Mutating a nanobody against a Bacteroidota helix-turn-helix protein

The target is a helix-turn-helix domain protein from Bacteroidota, possibly one domain of a longer chain. Its binding site is a mostly helical surface that mixes polar and hydrophobic side chains.

Target sequence: MLFNLIGKSMAKREKVNLNRLRIVLAEKNKTNRWLAEQLGVTEGTVSKWATNTHQPTLETLYQISVLFKIDIHDLIESTLPKK

Starting nanobody: QVQLVESGGGPVEAGGSLRLSCAASGRTFSIFFMAWFRQAPGKEREFLSVLNHLGDVASIADSVKGRFTMSRDPAKITVYLQMNGLKPEDTAVYYCAASRRPLRGGYYRPSRYDDWGQGTQVTVSS

Co-folded model of the target and the binder:
């Protein structure tokens, strides 16, 4: 049954990443501390975003996209299947 | 563009308190930081306090620490400056300012702020 497979897959992953902040930080060669200083937040706050323990607001994602001059969609995991 | 309107100023006796408000409108989602400044006659604008876009105080000037508190409405459209223990030297025009850019530690410089209110007068009598 399709619902059983989907349910089992979600349970095995326990945590679903919604944002790509960690990836983008690595691509831009920037630290959590650097980003925290730019946005005026704590390094702990950025760490929680990067680990997907907490999610940045849309306004925060907007600010990060402006800061890095990237599309805001680069900061969000795609919900579509990859080809 | 962001429009800022300060209110809540007026005369107050020394030792008294006032709460200033700054209502933001327009493209408020573009605001990185909001700050309070003041300007006494013949003086340059003085930084007081700044909030980040999450409503946290990022900095407060030593000259007012312990007496002034900056805060934000949870709805993100109004910031406040609670001023306690007012002194005659606090007499100034108080300005709300917004930055649409990261400040990179330059939050105390008026030139780093893109939008300004018209100001509200606070006059502290002895």
């Amino acid at each position: 049954m399709l619902f059983n497979l989907i349910g089992k897959s979600m349970a095995k992953r326990e945590k679903v990443n919604l944002n790509r902040l960690r990836i983008v930080l690595a691509e831009k060669n920037k630290t959590n501390r650097w980003l925290a200083e730019q946005l005026g937040v704590t390094e702990g706050t950025v760490s929680k975003w990067a680990t997907n323990t907490h999610q940045p607001t849309l306004e925060t994602l907007y600010q990060i996209s402006v800061l890095f001059k990237i599309d805001i969609h680069d900061l969000i995991e795609s919900t579509l299947p990859k080809k | 563009q962001v429009q800022l309107v300060e209110s809540g100023g007026g005369p107050v006796e020394a030792g008294g308190s006032l709460r200033l408000s700054c209502a933001a409108s327009g493209r408020t989602f573009s605001i990185f930081f909001m700050a309070w400044f003041r300007q006494a006659p013949g003086k340059e604008r003085e930084f007081l306090s700044v909030l980040n876009h999450l409503g946290d105080v990022a900095s407060i000037a030593d000259s007012v620490k312990g007496r002034f508190t900056m805060s934000r409405d949870p709805a993100k459209i109004t910031v406040y400056l609670q001023m306690n223990g007012l002194k005659p030297e606090d007499t100034a025009v108080y300005y709300c300012a917004a930055s649409r850019r990261p400040l990179r530690g330059g939050y105390y410089r008026p030139s780093r702020y893109d939008d300004w209110g018209q100001g509200t007068q606070v006059t502290v009598s002895s």

Residues are numbered sequentially along each chain, not by an antibody scheme. At the start, the nanobody's first binding loop, CDR1, meets target Leu39, Gly40, Tyr62, Gln63 and Val66. CDR2 reaches target Gly40, Trp49, Glu59, Thr60 and Gln63, while CDR3 touches target Gln38 and Leu67.

All structures and binding effects here are computed rather than measured. Each step mutates the running best, and only predicted improvements carry forward.

Step 1 changes Pro102 to Leu in CDR3, where the proline rests on target Leu67. Under this mutation, predicted affinity goes down. The variant cannot be placed reliably on the target, so its contacts are unknown. Proline's rigid ring may hold the loop in a shape that leucine cannot maintain.

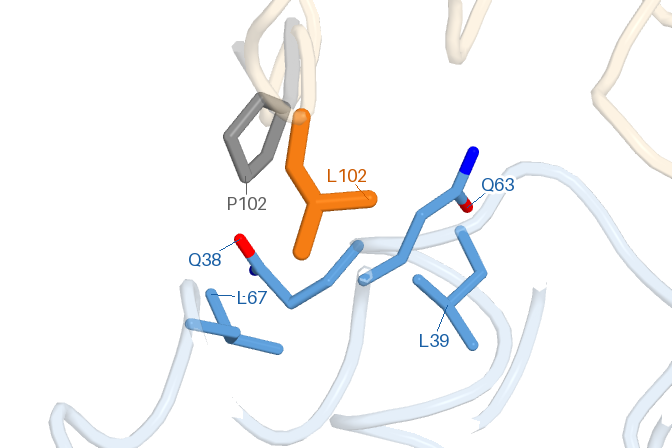
Pro102 to Leu, overlaid on the earlier pose, with the old side chain gray, the new one orange, and target Gln38, Leu39, Gln63 and Leu67 blue. In every panel, a dashed line is a polar contact in that particular model; some don't hold up in repeat predictions, and the text doesn't count them.

Step 2 changes Ala58 to Ile in CDR2, where alanine only grazes target Gly40. The change seems to help modelled binding, and it joins the running best. Isoleucine now packs against Gly40. Glycine has no side chain to offer, so a longer binder residue probably helps by reaching its backbone.

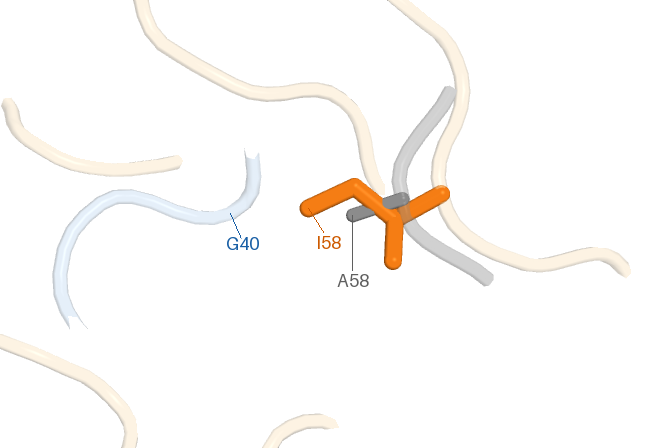
Ala58 to Ile beside target Gly40.

Step 3 changes Asn52 to Ser and His53 to Glu in CDR2. The asparagine hydrogen-bonds to the backbone of target Gly40. The histidine lies against target Glu59, Thr60 and Gln63, hydrogen-bonding to the last two. Predicted affinity worsens sharply, and no dependable complex emerges. Serine may be too short for the backbone bond, and glutamate may repel Glu59.

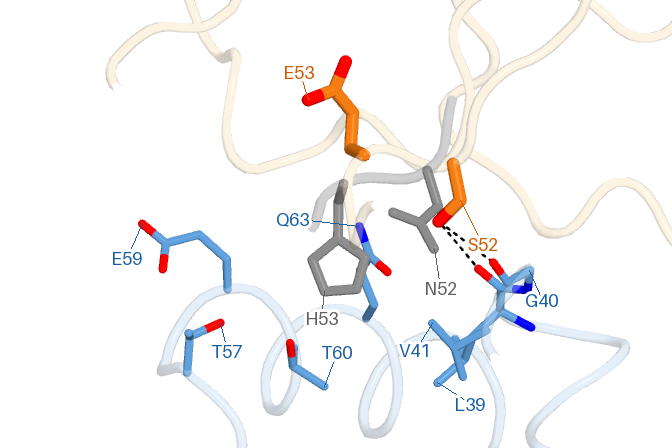
Asn52 to Ser and His53 to Glu near target Gly40, Glu59, Thr60 and Gln63.

Step 4 changes Phe29 to Tyr in CDR1 and Arg104 to Val in CDR3. The phenylalanine sits against target Tyr62, and the arginine just brushes target Gln38. The computed verdict is improved binding, so both mutations stay. Tyrosine keeps the Tyr62 contact and valine packs against target Glu37 and Gln38, although binder Leu54 leaves target Trp49. Compact valine may settle on the helix more readily than flexible arginine, but neither mutation can be credited alone.

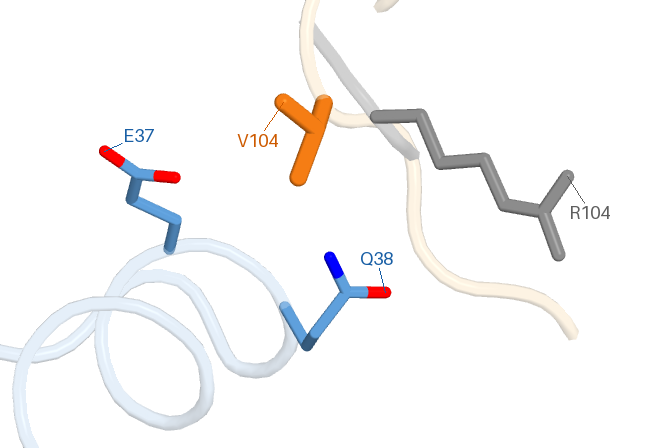
Arg104 to Val beside target Glu37 and Gln38.

Step 5 changes Arg101 to Lys, at a CDR3 position with no lasting target contact. Predicted binding stays about where it was, and the running best keeps arginine. Lysine finds no steady partner either, while binder Phe32 loses touch with target Leu39. Exchanging positive side chains outside the interface plausibly matters little.

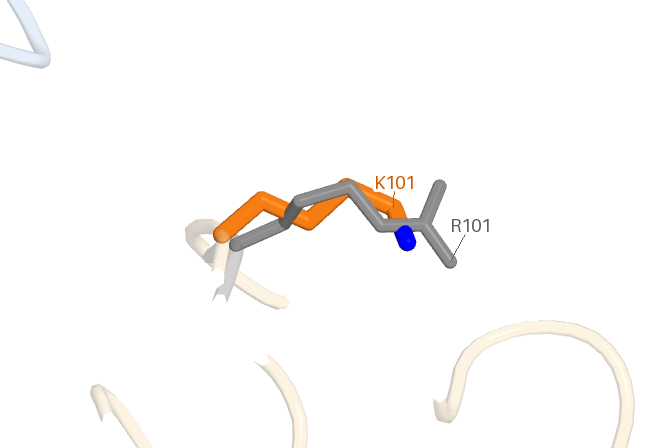
Arg101 to Lys, with no target residue close enough to draw.

Step 6 changes Phe32 to Leu in CDR1, together with Arg101 to Lys. The phenylalanine touches target Leu39, Gln63 and Leu67, whereas the arginine has no steady contact. Compared with the running best, the pair is predicted to enhance affinity, and both are kept.

Leucine touches only Gln63, and lysine remains free of the target. Binder Tyr29 and Ser30 gain backbone hydrogen bonds to Gln63, and binder Leu54 reaches target Val41. Meanwhile, binder His53 lets go of Gln63, and binder Pro102 leaves Leu67. Since the lysine alone is about neutral, leucine is the likelier cause, perhaps because its smaller size lets the CDR1 backbone approach the glutamine's amide.

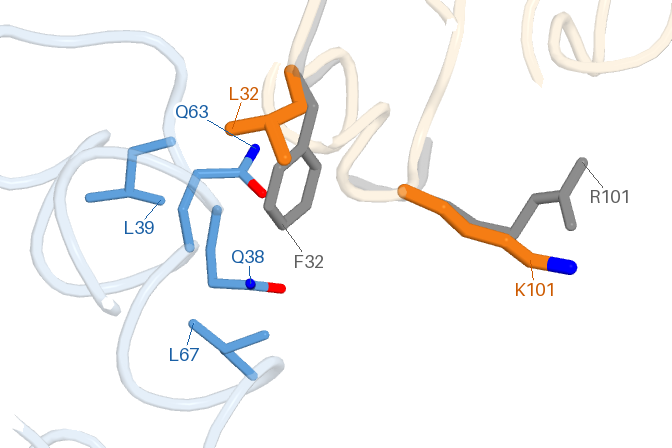
Phe32 to Leu and Arg101 to Lys, with target Gln38, Leu39, Gln63 and Leu67.

Step 7 changes Tyr29 to Met and Phe33 to Leu in CDR1. The tyrosine ring meets target Tyr62, and the phenylalanine covers target Leu39 and Gly40. Under these mutations, predicted affinity falls steeply, leaving the binding geometry uncertain. Both replacements are hydrophobic, which suggests that a broad, flat ring matters at one or both positions.

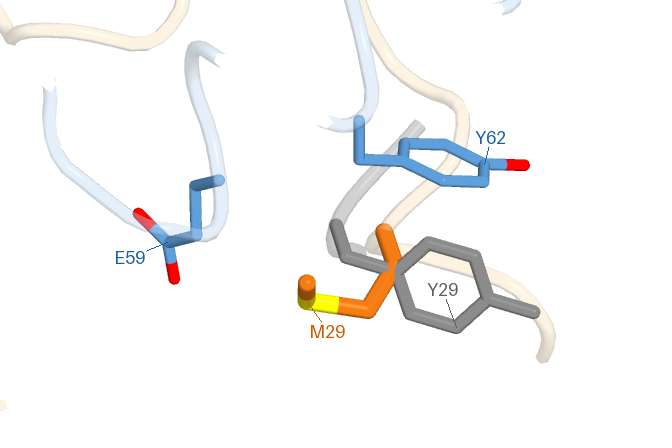
Tyr29 to Met near target Glu59 and Tyr62.

Step 8 changes Asn52 to His and Pro102 to His. The asparagine bonds to the backbone of target Gly40, and the proline now rests on target Gln38. The change seems to hurt modelled binding badly, with no trustworthy placement. Histidine may be too bulky for the close approach to Gly40, or CDR3 may miss its proline.

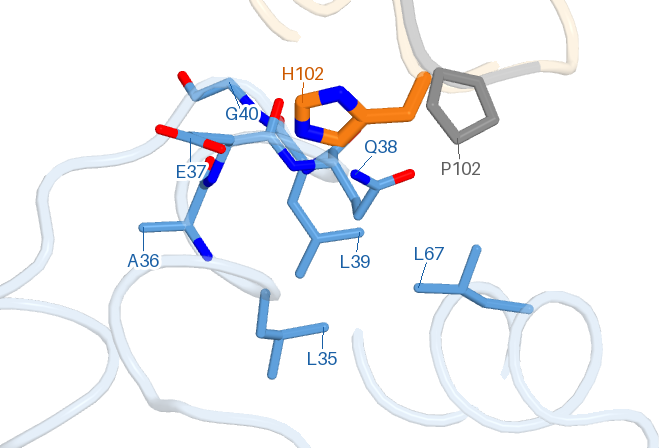
Pro102 to His, overlaid on the earlier pose, near target Gln38, Leu39 and Leu67.

Step 9 changes Tyr29 to Phe and Ser30 to Val. Both original residues bond through their backbones to target Gln63, and the tyrosine also touches target Tyr62. Predicted affinity worsens. Yet all these contacts survive, and valine adds its own with Tyr62, so the contacts do not explain the loss. Each mutation removes a hydroxyl, which might affect the loop's shape or hydration.

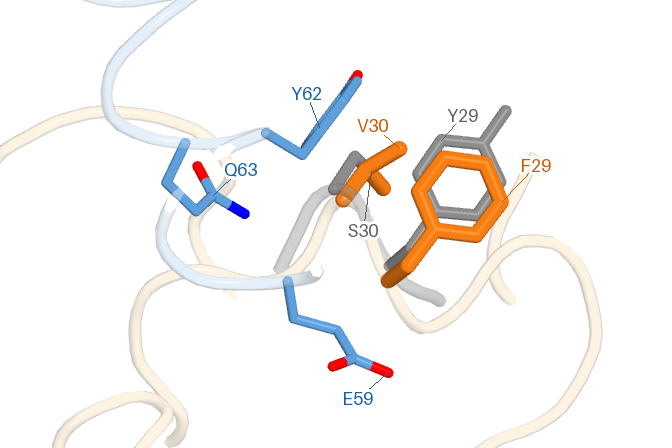
Tyr29 to Phe and Ser30 to Val near target Glu59, Tyr62 and Gln63.

Step 10 changes Tyr29 to Lys and Pro102 to Leu, replacing side chains that lean on target Tyr62 and Gln38, respectively. The computed verdict is much weaker binding, and the new contacts cannot be assigned. This leucine is already unfavorable in step 1, and trading an aromatic ring for a flexible, charged chain may add to the cost.

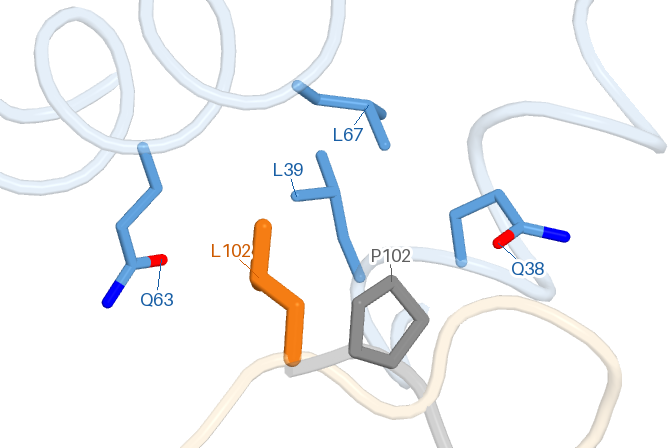
Pro102 to Leu near target Gln38, Leu39, Gln63 and Leu67.

Step 11 changes Ile31 to Tyr in CDR1 and Leu54 to Gln in CDR2. The isoleucine's backbone bonds to target Gln63, and in the running best the leucine touches target Val41 and Trp49. Expected binding drops a long way, with no clear bound arrangement. Polar glutamine probably suits that hydrophobic patch poorly, though tyrosine could also crowd CDR1.

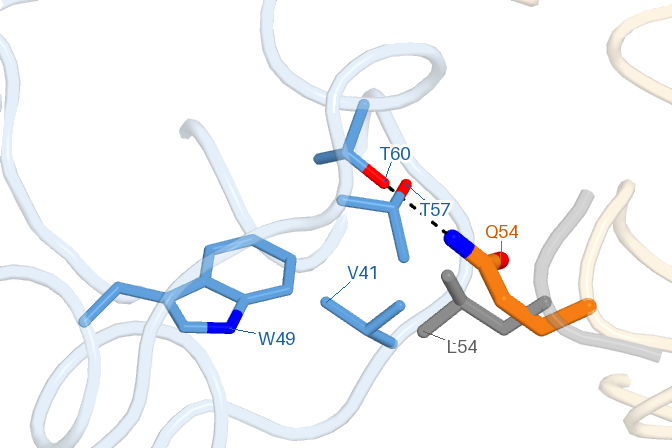
Leu54 to Gln near target Val41, Trp49, Thr57 and Thr60.

Step 12 changes Phe33 to Tyr and Tyr107 to Ser. The phenylalanine lies over target Leu39 and Gly40, while the CDR3 tyrosine has no persistent target contact. Compared with the running best, the pair is predicted to reduce affinity greatly, and its position on the target is unresolved. The added hydroxyl may be costly to bury, or binder Tyr107 may support the loops from within.

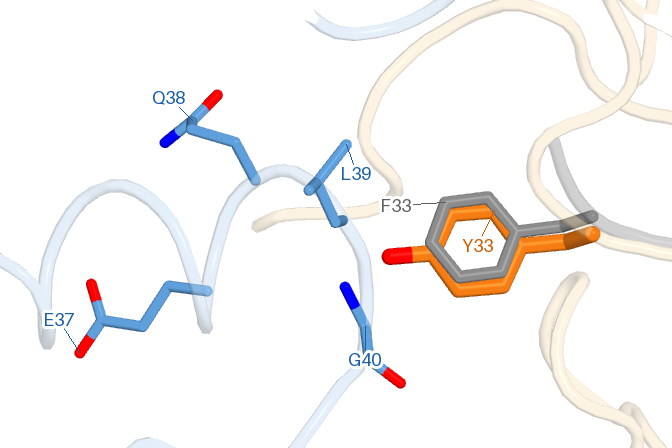
Phe33 to Tyr near target Glu37, Gln38, Leu39 and Gly40.

Step 13 changes Tyr29 to Ser and Ser30 to Ala, in the CDR1 stretch that engages target Tyr62 and Gln63. Under these mutations, predicted affinity goes far down, and no convincing complex forms. Backbone bonds remain chemically possible, so losing the ring against Tyr62 is a plausible cause, although alanine may contribute.

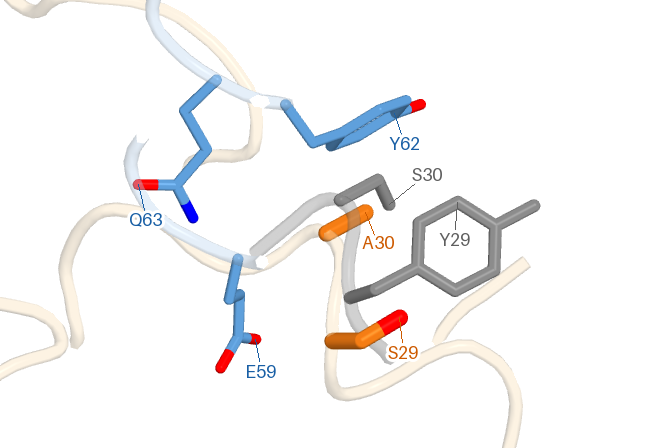
Tyr29 to Ser and Ser30 to Ala near target Glu59, Tyr62 and Gln63.

Step 14 changes Pro102 to Phe, where the proline touches only target Gln38. The change seems to hurt modelled binding. Phenylalanine nevertheless spreads across target Gln38, Leu39, Gln63, Val66 and Leu67. Wider contact does not guarantee a better prediction, and here proline's small size or backbone restraint may be worth more.

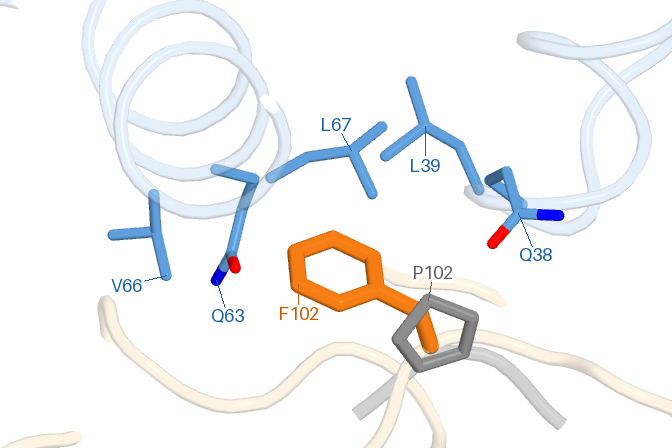
Pro102 to Phe with target Gln38, Leu39, Gln63, Val66 and Leu67.

Step 15 changes Phe33 to Thr and His53 to Ser. The phenylalanine covers target Leu39 and Gly40, and the histidine both touches and hydrogen-bonds to target Thr60. Predicted affinity worsens severely, without a reliable structure to inspect. The short replacements probably cannot fill the space the rings occupy.

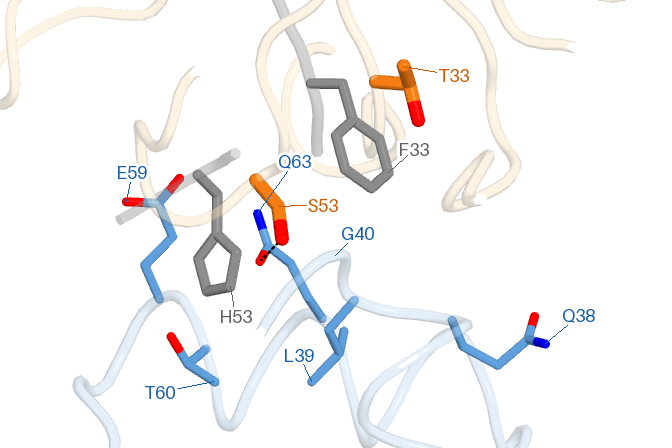
Phe33 to Thr and His53 to Ser near target Leu39, Gly40 and Thr60.

Step 16 changes Pro102 to Lys and Val104 to Ala, at two CDR3 positions resting on target Gln38. The computed verdict is far weaker binding, with the placement in doubt. Lysine may loosen the loop, while alanine offers less surface for packing.

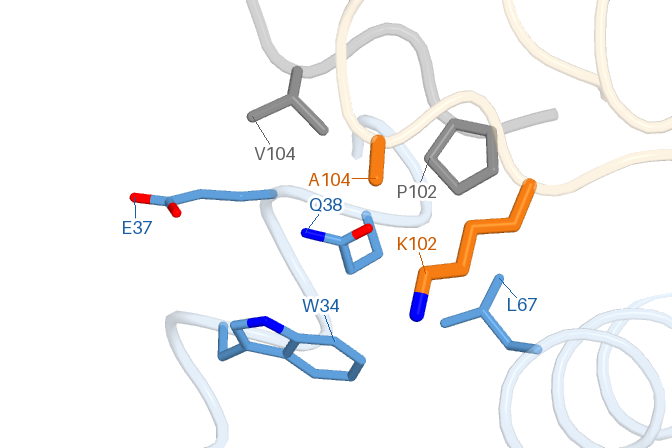
Pro102 to Lys and Val104 to Ala near target Trp34, Glu37, Gln38 and Leu67.

The overall best comes from step 6 and carries Phe29 to Tyr, Phe32 to Leu, Ala58 to Ile, Arg101 to Lys and Arg104 to Val. It is predicted to bind far better than the starting nanobody, with moderate confidence in the modelled interface.

Final nanobody: QVQLVESGGGPVEAGGSLRLSCAASGRTYSILFMAWFRQAPGKEREFLSVLNHLGDVISIADSVKGRFTMSRDPAKITVYLQMNGLKPEDTAVYYCAASRKPLVGGYYRPSRYDDWGQGTQVTVSS

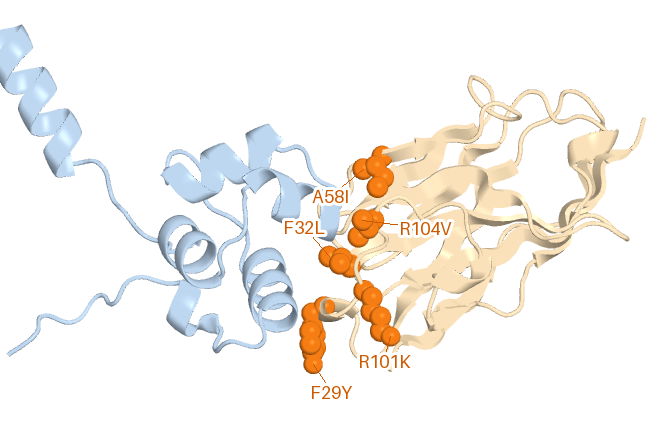
The final complex, with the target pale blue, the binder pale orange, and side chains that differ from the start as orange spheres.

The predictions favor a CDR1 whose backbone at positions 29 to 31 hydrogen-bonds to target Gln63, with leucine at 32 and aromatic rings on either side: binder Tyr29 against target Tyr62, and binder Phe33 over target Leu39 and Gly40. In CDR2, they favor Asn52 and His53 as hydrogen-bond partners for target Gly40 and Thr60. Hydrophobic side chains complete that loop, with binder Leu54 on target Val41 and Trp49, and binder Ile58 on target Gly40. In CDR3, they favor compact Pro102 and Val104 against target Gln38.

The clearest thing to avoid is replacing binder Pro102, even with a residue that touches more of the target. The predictions also argue against removing the binder's rings at 29 and 33, altering its Asn52 and His53 pair, or making position 54 polar, though these cautions rest on paired mutations whose separate effects are unknown.